The target was a small secreted protein from Clonostachys.

Target sequence: MHLTKTLLSLLPVSLALASPTPRSAGSKSMRSDEPDWIIESLKRACNDADTQCDWSFRINTQDAATTTDCAFSVQGNPASHTNGAVVQCGVFSVQSGYNDQVGDPFSALSISYEARDLIIFPSYSEAQLAGGQIVSPDQRYSPINIGIP

Starting binder sequence: RYLNVRVSAEEFARRGGDILSNFPIRIGDRILDQAYYLAEVPGRPGYYVAQYPLPDDETVDLDEVRFLEPQ

All structures and effects on binding were computed rather than measured.

## Candidate 1: E40G

Predicted binding of the E40G variant was impaired relative to the starting design. Binder E40, in strand 4, had only grazed target Q95, yet the variant could not be placed reliably on the target. Glycine favors strands poorly and may have loosened this one, although the glutamate side chain itself may also have mattered. The edit was dropped.

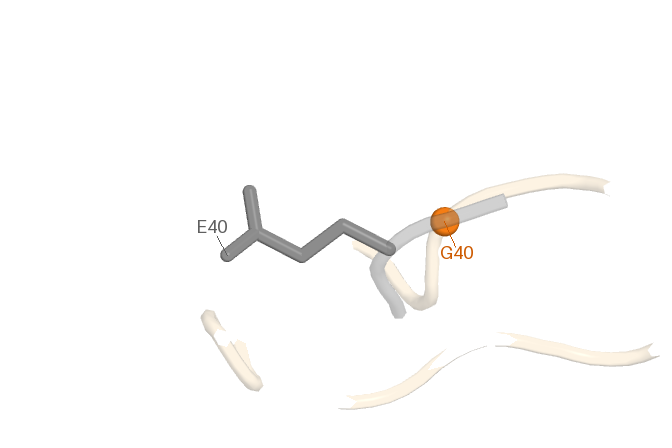
E40G, with the old side chain in gray and the new in orange; target residues, blue in close-ups, are too distant to be drawn. Throughout, dashed lines are the polar contacts of just the one model drawn; only those that persist from model to model count as bonds in the text.

## Candidate 2: D33I/E40F

In terms of modelled binding, D33I/E40F was a step backward from the best design so far. Binder loop residue D33 had made no lasting target contact, and E40 only a marginal one. Exchanging both acids for hydrophobic residues left no well-defined complex, which those contacts did not explain. Neither edit could be blamed alone, and both were discarded.

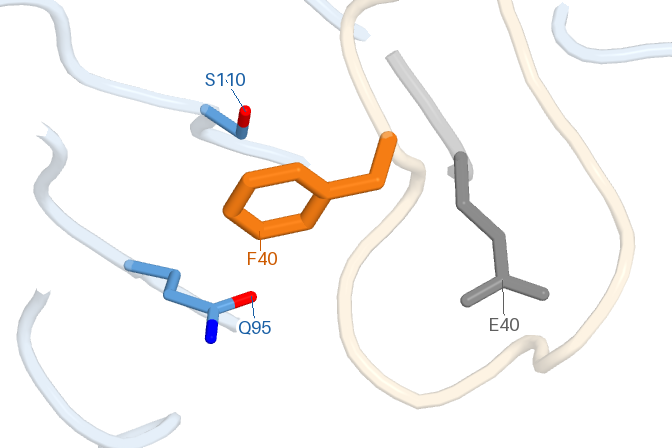
The E40F edit, with target Q95 and S110.

## Candidate 3: Y37A

Y37A was predicted to make the binder hold the target less tightly. From strand 4, the tyrosine had rested against target F106, A108 and F121, whereas the alanine variant had no dependable binding mode. A methyl group probably could not cover this hydrophobic, partly aromatic patch as a ring did. Tyrosine was retained.

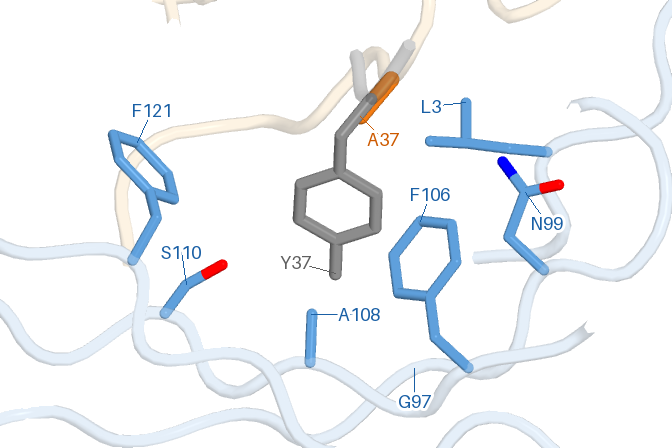
Y37A laid onto the earlier design's pose, with target residues including N99, F106, A108 and F121.

## Candidate 4: V49R

For the V49R variant, the computed strength of binding fell. Binder V49, in strand 5, had lain against target F121, and with arginine the placement of the binder became uncertain. A long, charged side chain was presumably a poor substitute for a compact, nonpolar one beside this ring. The edit was not kept.

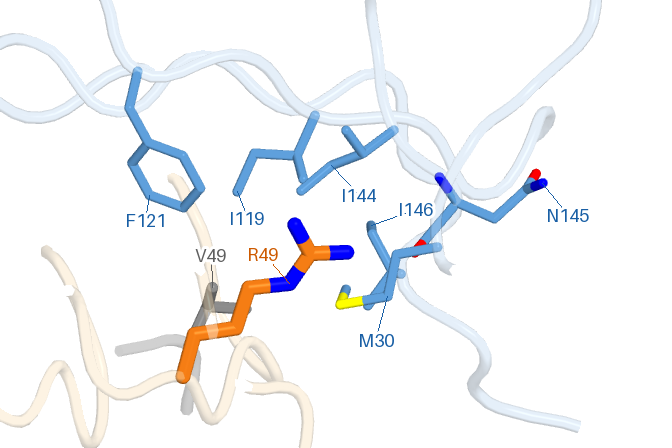
V49R laid onto the earlier design's pose, with target residues including M30, I119, F121 and I146.

## Candidate 5: L20V

The predicted effect of L20V was to weaken the interaction with the target. Binder L20 sat in a loop and had no persistent target partner, so its contacts did not explain why the valine variant lacked a reliable pose. Branching close to the backbone may have altered the shape of the loop. Leucine stayed.

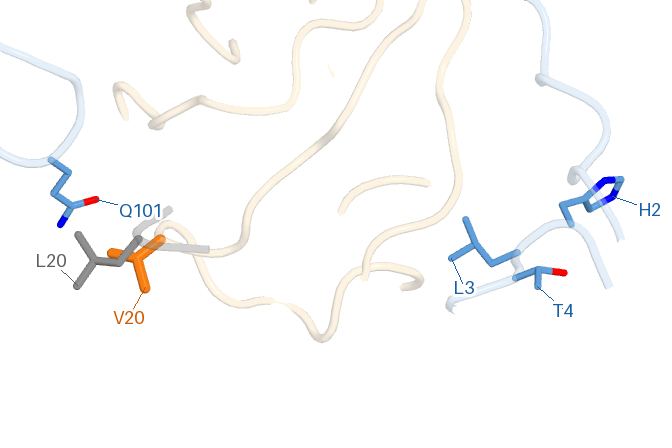
L20V, with target H2, L3, T4 and Q101.

## Candidate 6: L20E/L38D

Modelled binding of the L20E/L38D variant was impaired. Neither binder L20 nor L38, in strand 4, had engaged the target consistently, and the variant yielded no convincing complex. Replacing leucines with acids might have disturbed the binder's own packing, but the contacts offered no explanation and the edits were not separated. Both were set aside.

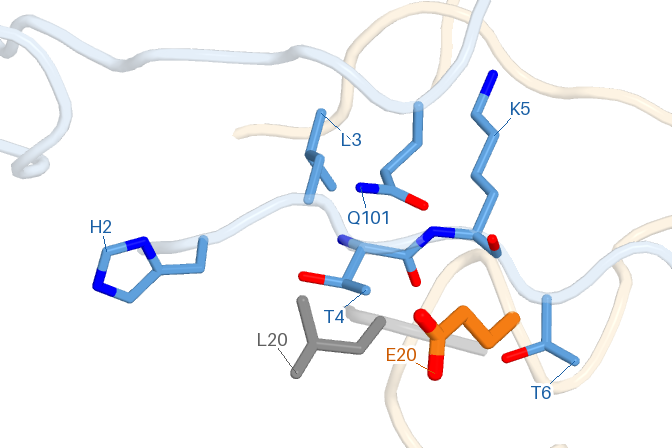
The L20E edit laid onto the earlier design's pose, with target H2 through T6 and Q101.

## Candidate 7: R6A

In predicted binding, R6A was a step down from the best design so far. Binder R6, in strand 1, had contacted target M30 and G147 and hydrogen-bonded to the backbone of the latter. Alanine has neither the reach nor the side-chain donors for this, which probably explained why its variant could not be positioned with confidence. Arginine was kept.

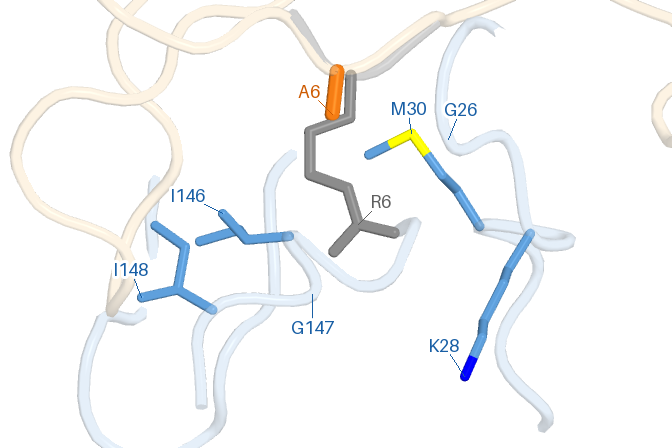
R6A laid onto the earlier design's pose, with target residues including K28, M30 and G147.

## Candidate 8: L20Y/Q34A

L20Y/Q34A lowered the binder's expected affinity for the target. Of these binder loop residues, L20 had lacked a regular partner and Q34 had only brushed target Q101 and V102. Such sparse contacts did not account for the variant's poorly defined binding mode or show which edit was responsible. The starting design remained the best design so far.

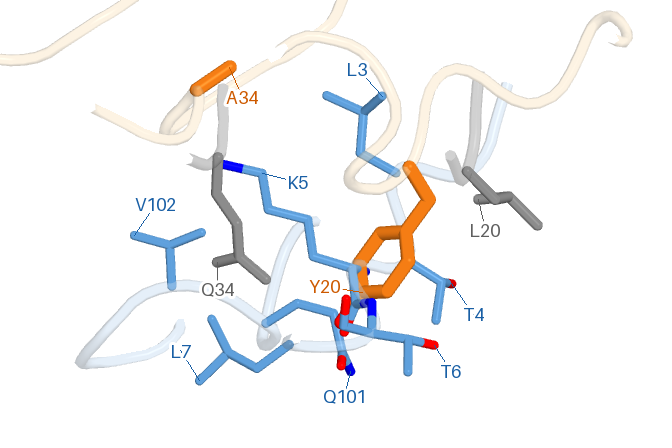
L20Y/Q34A laid onto the earlier design's pose, with target L3 through L7, Q101 and V102.

## Candidate 9: I19N

For the I19N variant, the predicted strength of binding grew greatly. Binder I19, in a loop, had made no sustained target contact, and asparagine itself only skimmed target Q101. Elsewhere, however, binder L20 gained a backbone hydrogen bond to target Q101, binder Y37 met target N99, and binder L62 reached target S27. Target R23 lost its packing with binder R14 and its backbone hydrogen bond with binder F67.

The benefit therefore seemed indirect: asparagine tolerates backbone conformations that isoleucine disfavors, and may have let the loop settle against target Q101. I19N was carried forward.

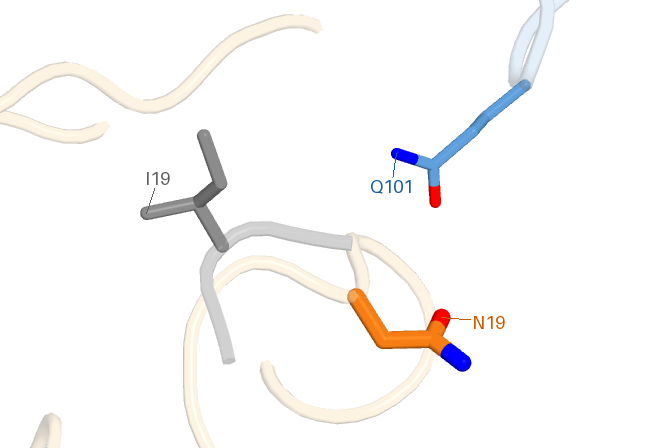
I19N, with the old binder laid onto the new pose and target Q101 drawn.

## Candidate 10: L20T

The computed effect of L20T was to weaken the interaction relative to the I19N design. The binder loop kept its backbone hydrogen bond to target Q101, but leucine's packing against that residue gave way to further hydrogen bonding, and binder L62 lost touch with target S27. The polar contact apparently did not repay the lost packing, perhaps because it competed with water. The edit was dropped.

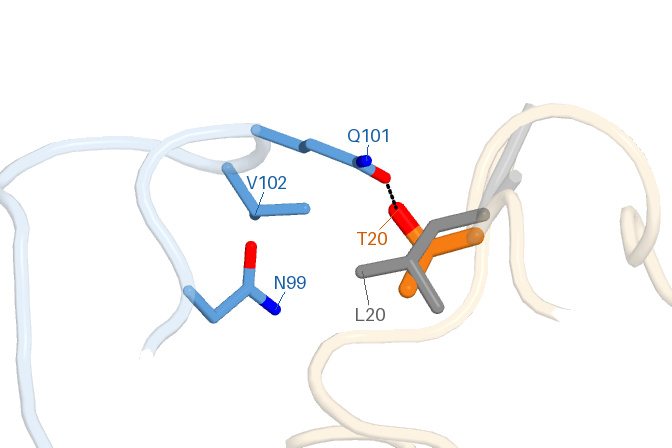
L20T, with target N99, Q101 and V102.

## Candidate 11: Y47R

Predicted binding of the Y47R variant was improved. In strand 5, tyrosine had leaned on target I148, whereas arginine made only glancing contact with target I146, G147 and I148. These lighter contacts did not by themselves explain the gain, although a flexible hydrogen-bond donor might suit the backbone carbonyls of that target loop. Y47R joined I19N in the best design so far.

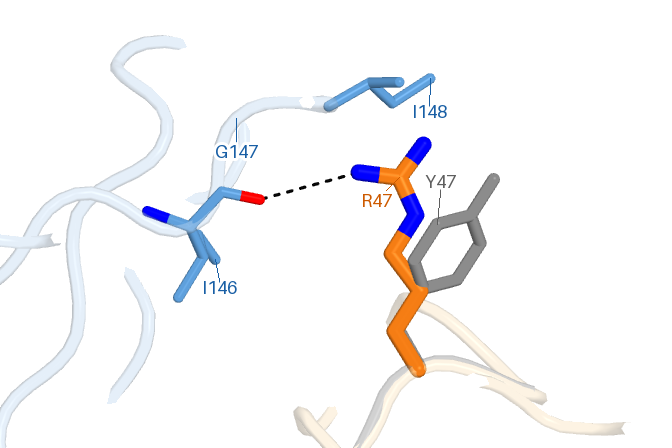
Y47R, with target I146, G147 and I148.

## Candidate 12: L62D

In terms of modelled binding, L62D was neither a clear gain nor a clear loss. The leucine, in a binder loop, had packed against target K28 and S29, while aspartate kept only K28. A negative charge near that lysine may have offset the reduced packing, though no salt bridge appeared. The edit was not adopted.

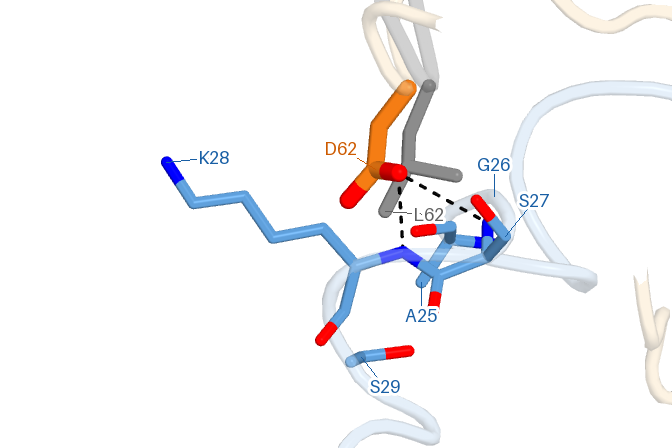
L62D, with target A25 through K28 and S29.

## Candidate 13: P42H

P42H was predicted to make the binder hold the target far less tightly. This loop proline had nestled among target V86, S93, V94, Q95 and S110, with a backbone hydrogen bond to target S112. With histidine, no credible bound arrangement emerged. The small, rigid ring probably both fitted this surface and fixed the loop's shape, as a larger, polar residue could not. Proline was retained.

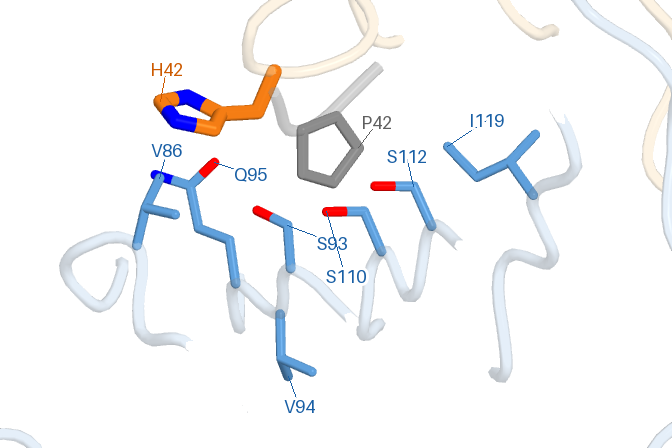
P42H, with target V86, S93, V94, Q95, S110, S112 and I119.

## Candidate 14: L20Y

For the L20Y variant, the computed strength of binding fell sharply. Tyrosine preserved leucine's packing and backbone hydrogen bond with target Q101, and added packing and a hydrogen bond with target N99. The contacts thus did not explain the loss; the bulky ring may have strained the binder loop. The edit was discarded.

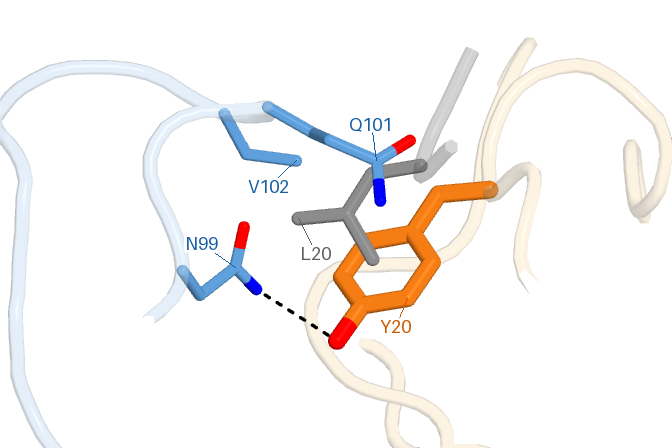
L20Y, with target N99, Q101 and V102.

## Candidate 15: V5L/L62Y

The predicted effect of V5L/L62Y was to strengthen the interaction with the target. In binder strand 1, L5 touched target A25 as valine had. Binder Y62 covered target S27 as well as K28 and S29, which were leucine's partners in the best design so far. The broader ring may have suited this target loop, but neither edit was tested alone. Both were carried forward.

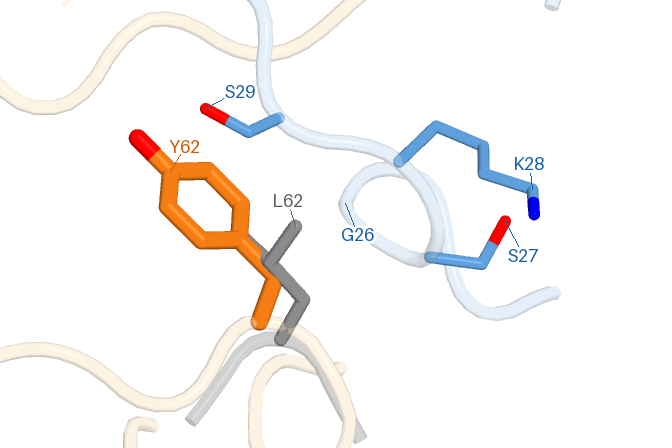
The L62Y edit, with target G26, S27, K28 and S29.

## Candidate 16: E40A

In expected binding, E40A was a step backward from the best design so far. The strand 4 glutamate had lightly touched target Q95 and S110, and alanine grazed only S110. Since glycine had also fared worse here, a longer polar side chain may have been useful, although such faint contacts could not establish why. Glutamate stayed.

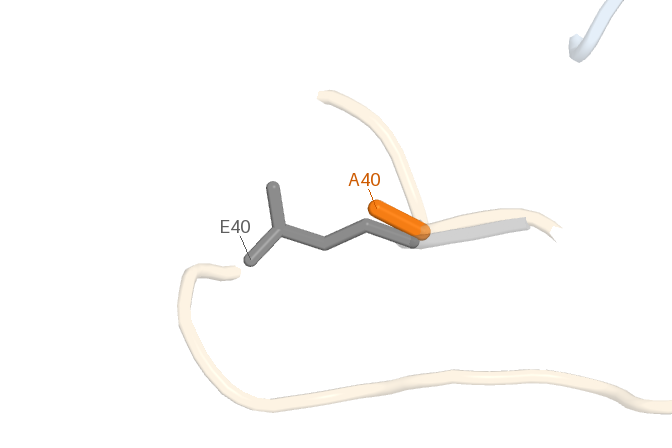
E40A, with no target residue near enough to be drawn.

## Candidate 17: Y37F/A39I

Y37F/A39I greatly lowered the binder's predicted affinity. In strand 4, F37 kept tyrosine's contacts with target N99 and A108 but lost F106, while I39 met target F121 as alanine had. Binder D18 and L20 lost their backbone hydrogen bonds to target Q101, and binder P42 parted from target V94. The missing hydroxyl, the added bulk, or both may have shifted the whole binder. Neither edit was kept.

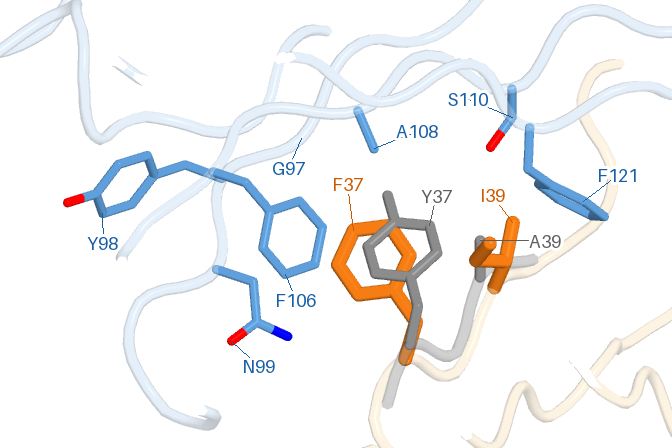
Y37F/A39I, with target residues including N99, F106, A108 and F121.

## Candidate 18: F67I/E69Y

For the F67I/E69Y variant, the modelled strength of binding declined. Binder F67, in strand 6, had rested on target A25, a contact that isoleucine did not maintain. Binder loop residue E69 had already lost its initial salt bridge to target R23, and tyrosine found no stable partner either. Loss of the F67 ring was a plausible but unisolated cause. Both edits were dropped.

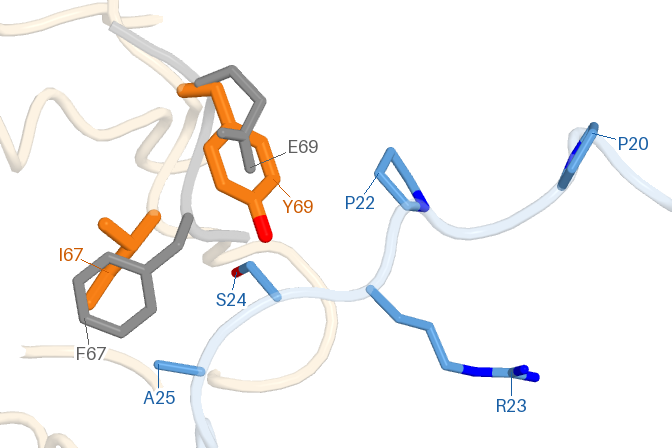
F67I/E69Y, with target P20, P22, R23, S24 and A25.

## What the predictions favored

The best design overall was candidate 15, which carried V5L/I19N/Y47R/L62Y and was predicted to bind far better than the starting design, in a confidently modelled complex.

Final binder sequence: RYLNLRVSAEEFARRGGDNLSNFPIRIGDRILDQAYYLAEVPGRPGRYVAQYPLPDDETVDYDEVRFLEPQ

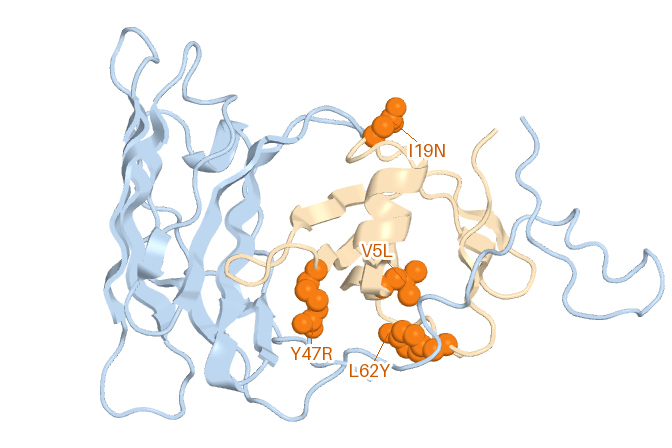
The whole final complex, with the target in pale blue, the binder in pale orange and side chains that differ from the start as orange spheres.

The predictions favored a largely nonpolar center built on binder strands 4 and 5. Binder Y36 and Y37 covered target F106, compact A39 and V49 lay against target F121, and binder P42 fitted the surface around target S93 to Q95. At the edges, they favored arginine at binder positions 6 and 47: in the final complex, R6 hydrogen-bonded to the backbone of target K28, N145 and G147, and R47 to that of target I146. Beside target Q101, the preferred binder loop combined asparagine at 19 with leucine at 20. Along target A25 to S29, binder L5 and Y62 were favored as a pair, with aromatic F67 retained.

The binder edits that the predictions argued against were shortening R6, Y37 or E40, placing arginine at 49 or histidine at 42, combining Y37F with A39I, and replacing L20, even with a residue that offered additional hydrogen bonds.